Substitutions in a minibinder against a bacterial adenylyltransferase

The target was a probable nicotinate-nucleotide adenylyltransferase from bacteria.

Target sequence: MNIFFFGGSFDPPHKAHKLIYKSCINLCDKFIFVPSSQSPGKDIPKAKSKIRIEMLNSIIEKEDRSKVLIDLYEINSGLKPNFTIDTIKYLKHKYKNATLNMVIGQDQYENIKNWHDSDKIMQLVKIICFKRKSKIKKNKNNDIDIIDFNINISSTQIRKKIANGQFEDIKNFITEDTINIIKNNNLYEKL

Starting binder sequence: EERRREAREEFLENVEVQFRQLLRRARENGGEIDPAQADNFLWQVRQHPEYIEGSGSPFFELLRDFIEVDPDSEEDRRAFLEAFRRFLEEQQ

Predicted starting complex, target first:
Amino acid sequence: MNIFFFGGSFDPPHKAHKLIYKSCINLCDKFIFVPSSQSPGKDIPKAKSKIRIEMLNSIIEKEDRSKVLIDLYEINSGLKPNFTIDTIKYLKHKYKNATLNMVIGQDQYENIKNWHDSDKIMQLVKIICFKRKSKIKKNKNNDIDIIDFNINISSTQIRKKIANGQFEDIKNFITEDTINIIKNNNLYEKL
Amino acid sequence: EERRREAREEFLENVEVQFRQLLRRARENGGEIDPAQADNFLWQVRQHPEYIEGSGSPFFELLRDFIEVDPDSEEDRRAFLEAFRRFLEEQQ
């Protein structure tokens, strides 16, 4: 059984998170979002954990509900910060005979050697890295120029834009249901 | 002590959100509860019996009764979710 898990604060979740799970859904038996209380070296998330759960639920398509789960281990653990090695040990216990695949973004992959117990992490899981193209590369005479723009927004950028009253700048990067949850809860109005 | 109280409150809020979503989705699916979603929910409840212990609150007594639910029993899962739904409705 192949388990994919994707950790993050999801503060808020956005369309890149949705695209990642949609890209993985046919490669796995289960895809697990693992929202955190606090990632090491990061601030505590701005939205309460219960609201982040609601926003995550809102990005999961109806047809994917049998495969896509939200595991509350990190936010319910009482631990701040949450170390990925502890989550991996928990998932190994929950899914004893599964192959664990850790889904991470390019920035996380570039920094993974600095994670607590990173060598153990690499022994216990396979890595699935969603890599953005680097900046403008030299032009080739073979017709491919790759510019890394379209999914280059982060939850931090979304929060900054909302705090500055610039919803129009980011409405295309978050789902309409997530926007409604943000507005109904007055989220991110201050940095 | 205060930190433990805050963790317990957060746990209960998060469990309630997941449970409400499970009920909403079951209503969308003709009243049928998705087994994977139910199993995930029961697993979450069972990870923290210490947050349920020691309360005279009806909510904590409900969760305590369902800590012993068999995760492999569809009947037990259905009974738990129905009791929890009734409890949430009675608290309004």

All structures and effects on binding described here were computed rather than measured, and may be mistaken.

The first design combined F11L and Q47Y. In the starting binder, F11 on helix 1 rested against target N76, while Q47 on helix 2 only grazed target Y90. The pair was predicted to diminish binding, so the starting binder remained the incumbent, the best design so far. L11 still met target N76, and Y47 lay against target Y73 and Y90. These contacts did not explain the loss, and neither substitution could be blamed alone.

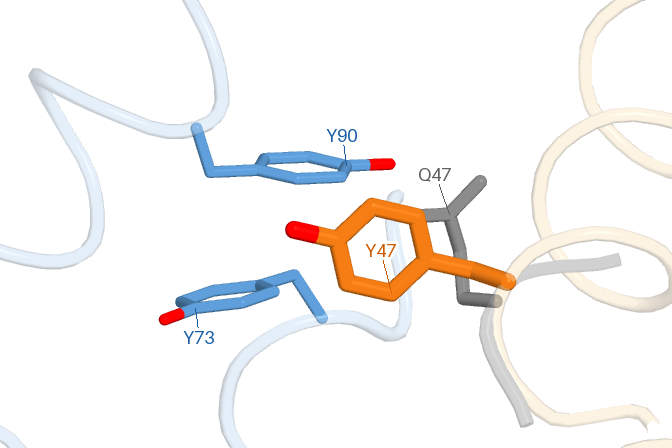
Q47Y beside target Y73 and Y90, with the old side chain in gray, the new one in orange and target residues in blue. The close-ups each come from a single predicted structure, whose polar contacts are dashed; the discussion ignores those that don't recur across predictions.

R25W changed a helix 1 arginine that hydrogen-bonded to target N57 and lay against target R65. This substitution was predicted to be beneficial, and the design became the incumbent. W25 packed against the same two residues, while binder Q18 left target I70 and L72 to hydrogen-bond with target N57. Tryptophan probably relieved the repulsion between two arginines while offering a broad ring for the target side chains to rest on.

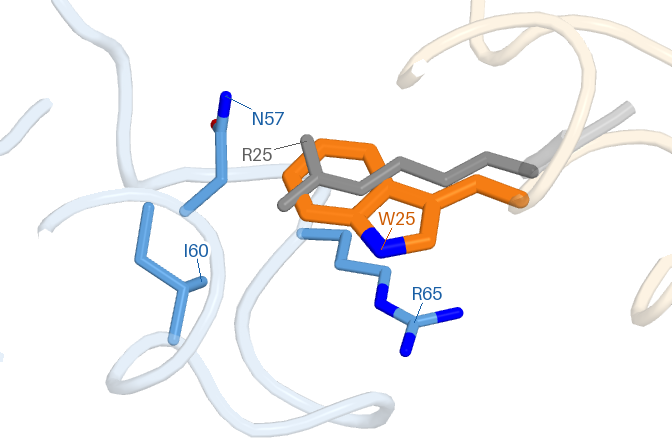
R25W with target N57, I60 and R65.

Next came N14Y and V17P, both on helix 1. Binder N14 hydrogen-bonded to target S49, N76 and the K50 backbone and touched I53 and I75, while binder V17 sat against target K50, I53 and E54. Predicted binding was greatly diminished, and both were discarded. Y14 retained only target I75 and P17 only target K50, and binder E10, F11 and E13 lost interactions too. A bulky ring may not have fitted the asparagine's polar site, and proline may have distorted the helix.

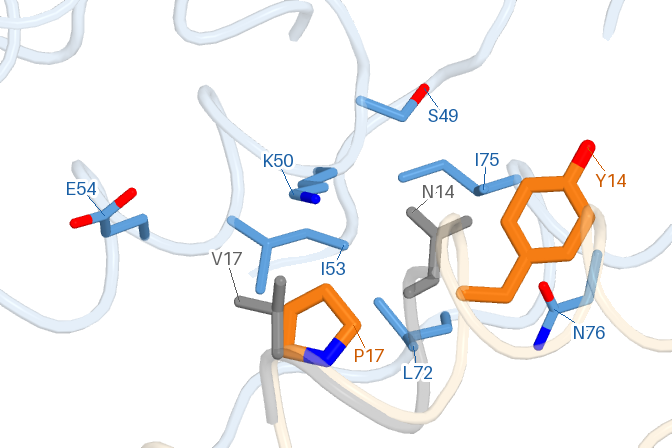
N14Y and V17P among target S49, K50, I53, I75 and N76.

D39S altered a helix 2 residue with no stable target contact, and its partner H48K altered a loop residue that hydrogen-bonded to the backbone of target N76. Together they were predicted to boost binding, and both joined W25 in the incumbent. S39 made no stable contact either, and K48 merely brushed target N76 and S77. However, binder Q47 now settled against target Y73 and N76 and bonded to the Y73 backbone, while binder W43 lost target Y90 and binder N14 lost target I75. The benefit may have come indirectly through Q47, though it could not be assigned to either substitution.

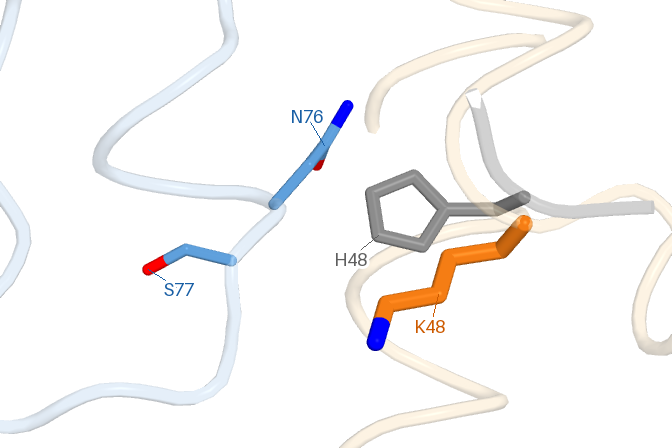
H48K near target N76 and S77.

Q44Y replaced a helix 2 glutamine that hydrogen-bonded to target D71 and the backbones of L72 and Y73, and also leaned on L72. It was predicted to be neutral and was not kept. Y44 packed against target I70 and L72 and bonded to the I70 backbone, while binder Q47 lost its hold on target Y73. The new interactions seemed roughly to repay those lost.

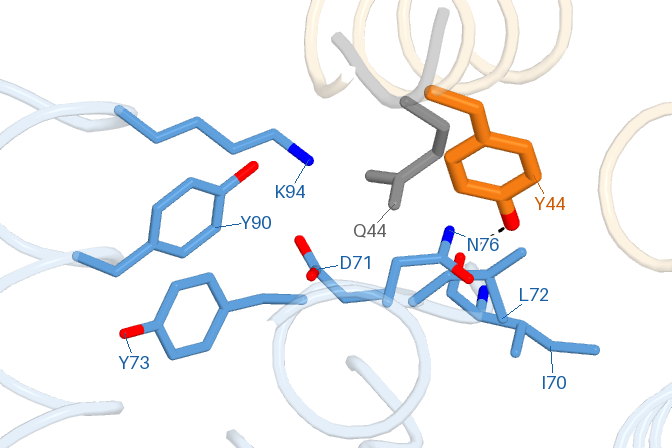
Q44Y with target I70, D71, L72 and Y73.

Binder A36, on helix 2, made only glancing contact with target K30, S66 and L69. The substitution A36D left predicted binding about the same, and the incumbent stood. D36 formed a salt bridge with target K30. Such pairs often yield little at the edge of an interface, where water already solvates both charges well, and that may have applied here.

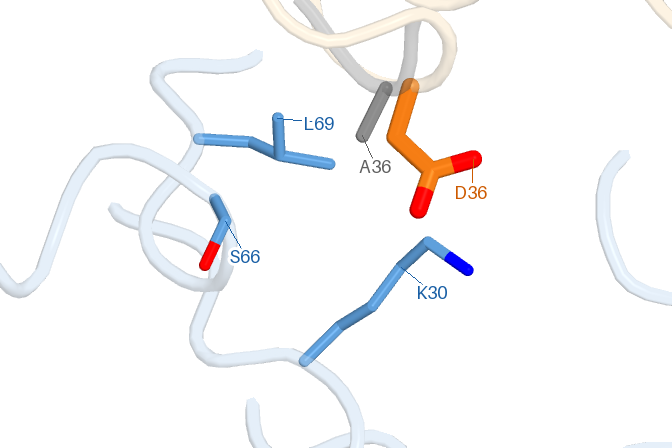
A36D with target K30, S66 and L69.

Another design paired F11Y, at the helix 1 contact with target N76, with Q44P, at the glutamine bonded to target D71, L72 and Y73. The combination was predicted to be deleterious and was dropped. Y11 still touched target N76, but P44 kept only the packing against target L72. The unreplaced hydrogen bonds and proline's poor fit in a helix were plausible causes, although F11Y could have contributed.

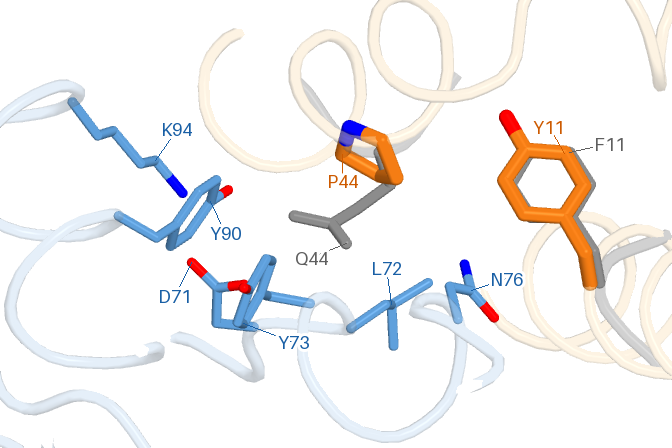
Q44P and F11Y with target D71, L72, Y73 and N76.

Q21S was then combined with A36D. Binder Q21 on helix 1 lay against target N57, and binder A36 skimmed target K30, S66 and L69. The predicted effect was neutral, so neither was carried forward. S21 added a hydrogen bond to target N57, and D36 again paired with target K30. Binder W25 also reached target I60, and the backbone of binder E28 bonded to target K62. A longer list of contacts did not amount to a better design.

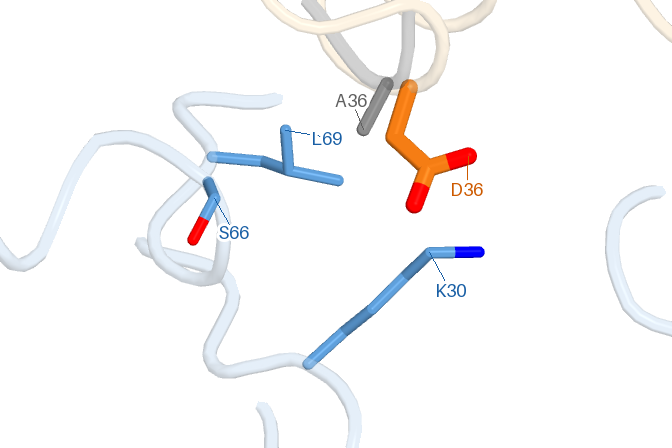
A36D, from the design with Q21S, near target K30, S66 and L69.

E10K and Q44K placed lysines on helices 1 and 2. Binder E10 had hydrogen-bonded to target S49, and binder Q44 to target D71, L72 and Y73. This design was predicted to be strongly deleterious and was rejected. The binder could not be placed reliably on the target, so no new contacts could be read. Added positive charge near target K50 and K94 was one possible cause.

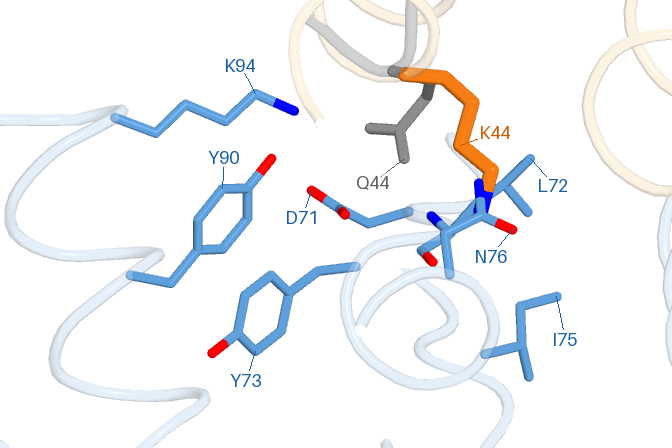
Q44K, overlaid on the incumbent's pose, with target D71, L72, Y73 and K94.

Q44R changed the same helix 2 glutamine on its own, at its contacts with target D71, L72 and Y73. Arginine was predicted to diminish binding, and Q44 stayed. R44 formed a salt bridge with target D71, bonded to Y90 and packed against L72 and Y73, but it lost the backbone hydrogen bonds and came close to the positive target K94. Repulsion and the cost of burying a charge may have outweighed the salt bridge, which would fit the tolerance of uncharged tyrosine here.

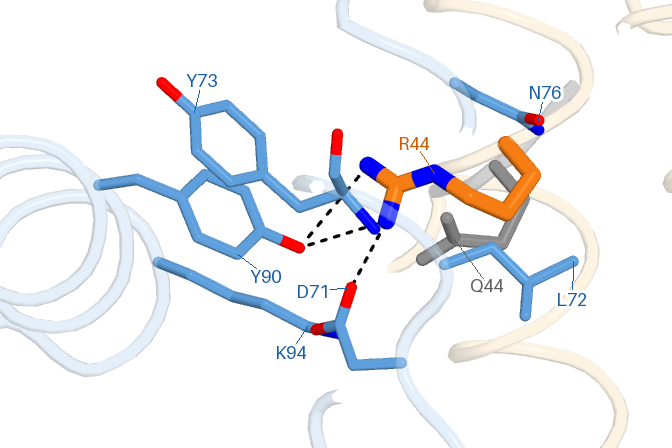
Q44R among target D71, L72, Y73, Y90 and K94.

N29D changed a binder loop residue that had no persistent contact with the target. The prediction was neutral, leaving the incumbent in place. D29 formed salt bridges with target K62 and R65. As at binder position 36, the attraction may have done little more than pay for displacing water.

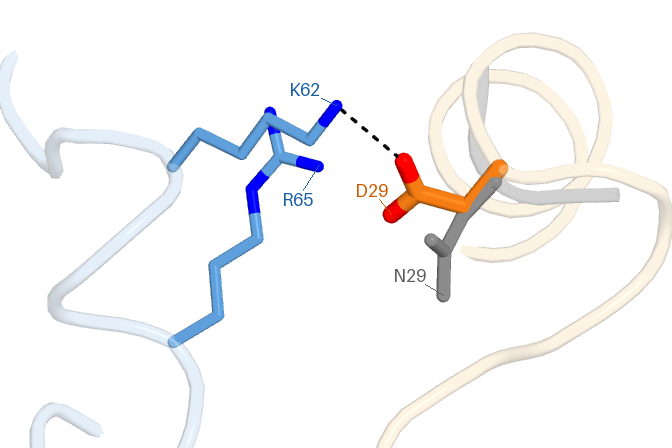
N29D with target K62 and R65.

A36D returned alongside L81A. Binder A36 lightly touched target K30, S66 and L69, whereas binder L81 on helix 5 had no lasting target contact. Binding was predicted to be essentially unchanged, and neither was adopted. D36 made its salt bridge to target K30 once more, and A81 remained out of the interface, where the smaller side chain appeared to be tolerated.

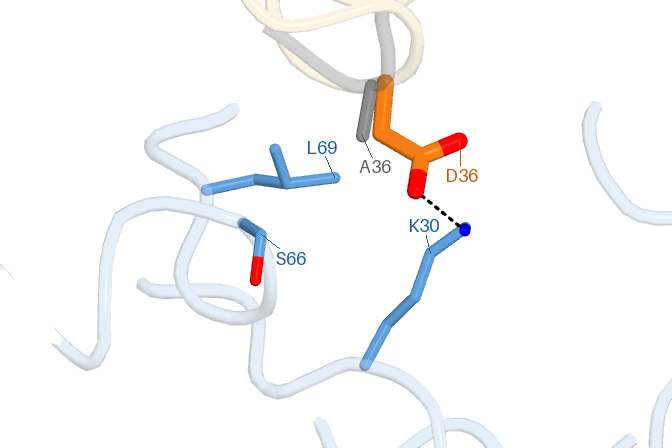
A36D, from the design with L81A, beside target K30, S66 and L69.

On helix 1, Q21S changed the residue resting on target N57, and L23G changed one with no regular target partner. This pair was predicted to be neutral and was set aside. S21 hydrogen-bonded to target N57, the contacts with target I60 and K62 reappeared, and G23 gained no partner. Glycine usually destabilizes a helix, but no net penalty was evident.

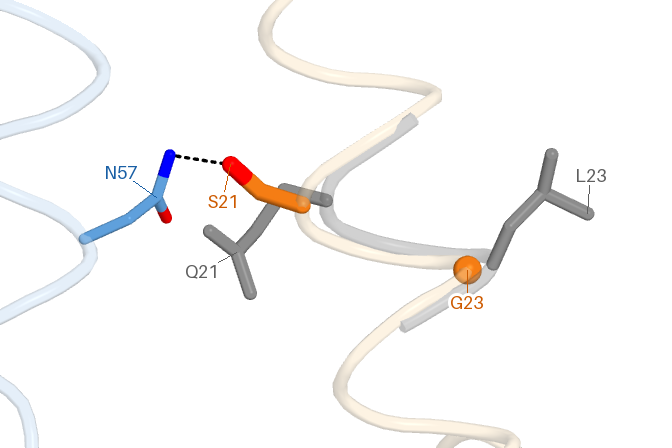
Q21S and L23G with target N57.

Q21S was also tried alone, shortening the side chain that lay against target N57. It had a neutral predicted effect, and the incumbent kept Q21. The hydrogen bond to target N57 formed again, as did the contacts of binder W25 with target I60 and binder E28 with target K62. Serine was thus sufficient for these shifts, and it had probably not been hiding a cost of A36D or L23G.

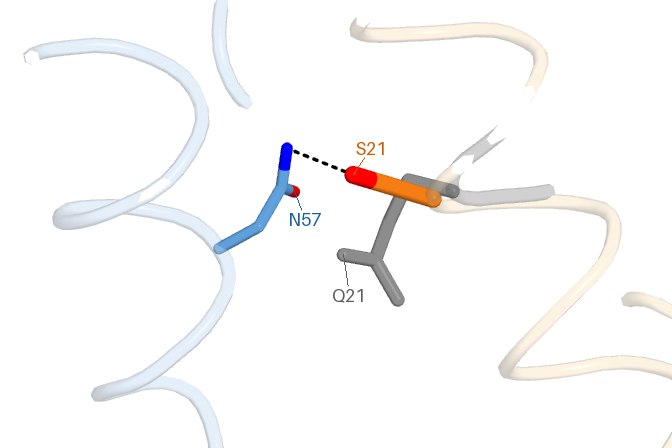
Q21S beside target N57.

Q44K and Q47R came together on helix 2. Binder Q44 bonded to target D71, L72 and Y73, while binder Q47 bonded to the target Y73 backbone and rested on Y73 and N76. The substitutions were predicted to diminish binding sharply and were discarded. K44 touched target L72 and bonded to the I70 backbone instead, R47 kept only packing against target Y73, and binder W43 lost target H93. The result again suggested that positive charge suited position 44 poorly, though the share due to Q47R was unknown.

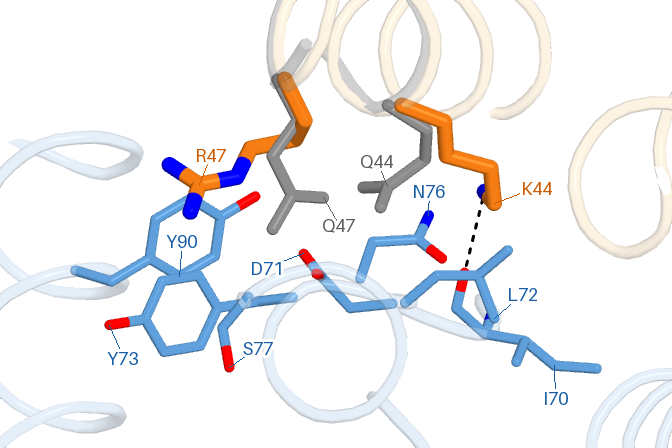
Q44K and Q47R with target I70, D71, L72, Y73 and N76.

The following design carried V15I and E28D on helix 1, where binder V15 scarcely reached target N76 and binder E28 formed a salt bridge with target R65. It was predicted to be neutral and did not displace the incumbent. I15 remained marginal, and D28 gave up the salt bridge while its backbone bonded to target K62. Either that bridge was worth little or the other changes made up for it.

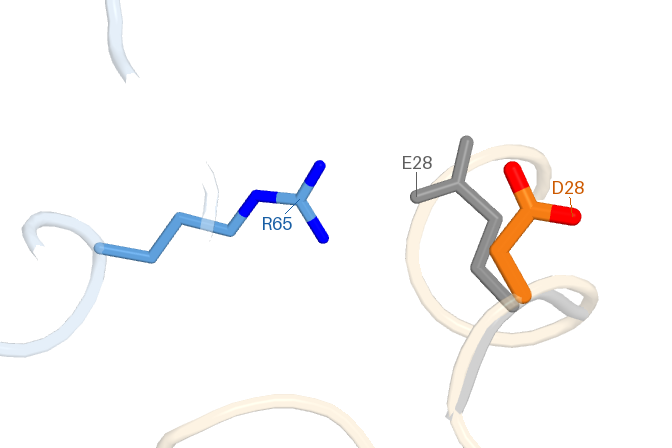
E28D with target R65.

E13Y and W25L also lay on helix 1. Binder E13 formed a salt bridge with target K50, and binder W25 covered target N57 and R65. The predicted effect was strongly deleterious, so both were rejected. Y13 hardly met target K50, and L25 touched only target R65. Binder N14 lost its bond to target N76, binder V17 its packing on target K50, and binder E28 its salt bridge. Losing a charge pair and a broad ring may have loosened the helix along its length, but the two effects were not separated.

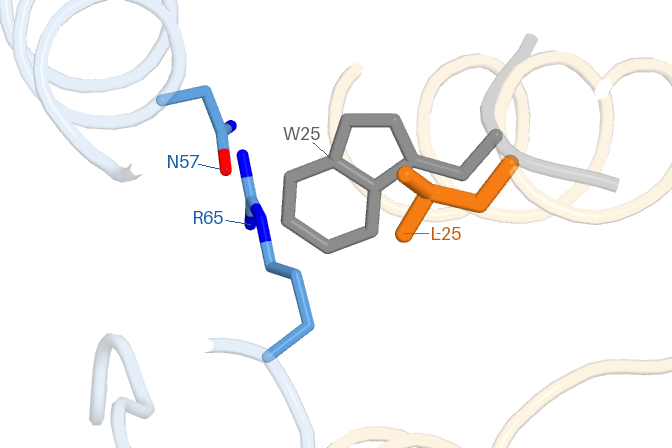
W25L with target N57 and R65.

Q21N and Q47M replaced the helix 1 glutamine against target N57 and the helix 2 glutamine against target Y73 and N76. The design was predicted to be neutral, and the incumbent was retained. N21 hydrogen-bonded to target N57, while binder W25 exchanged target N57 for I60. M47 lacked the bond to the target Y73 backbone but lay along target Y73, N76 and S77, so packing may have stood in for it.

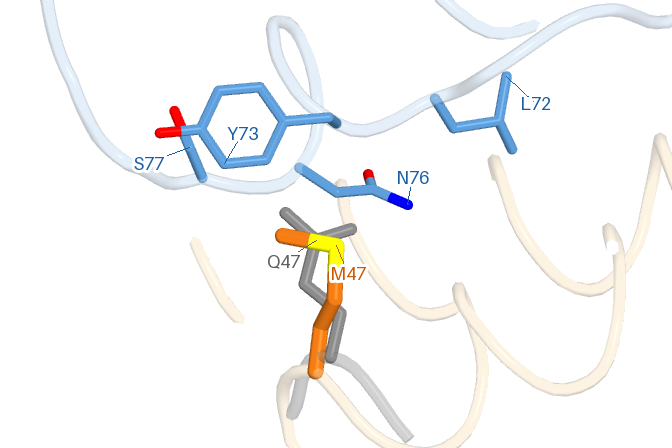
Q47M with target L72, Y73, N76 and S77.

The best design overall carried R25W, D39S and H48K. It was predicted to bind far better than the starting binder, and its interface was modelled with confidence.

Final binder sequence: EERRREAREEFLENVEVQFRQLLRWARENGGEIDPAQASNFLWQVRQKPEYIEGSGSPFFELLRDFIEVDPDSEEDRRAFLEAFRRFLEEQQ

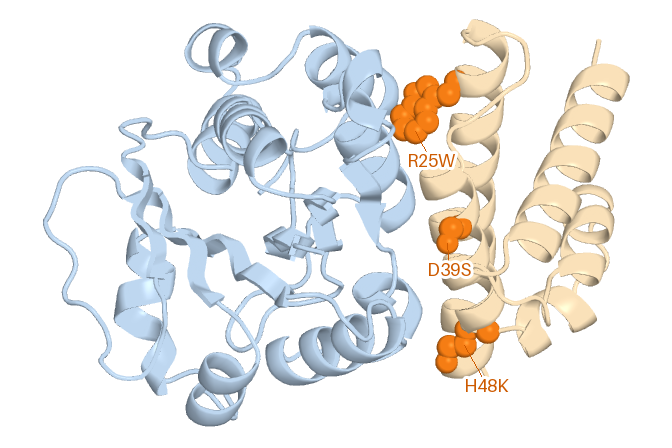
The final complex, with the target in pale blue, the binder in pale orange and the side chains changed by R25W, D39S and H48K as orange spheres.

For this target, the predictions favored an interface carried by two binder helices. On helix 1, the clearest preference was for tryptophan over arginine at position 25, suggesting a large, uncharged ring against target N57 and R65. The favored helix also kept a compact hydrogen-bonding N14 for target S49, K50 and N76, a small hydrophobic V17 for target K50 and I53, and acidic E10 and E13 facing target S49 and K50, although these were changed only in pairs. Position 21 accepted several uncharged polar side chains.

On helix 2, binder Q37 and N40 bonded to the target backbone and binder W43 rested on target H93 and K94, but none was varied. The predictions favored uncharged glutamine or tyrosine at binder position 44 beside target L72, glutamine or methionine at position 47 against target Y73 and N76, and binder S39 and K48 as a pair. They argued against positive charge at position 44 and against designs with proline in either contact helix, and they gave no clear reward for extra salt bridges from binder positions 29 and 36.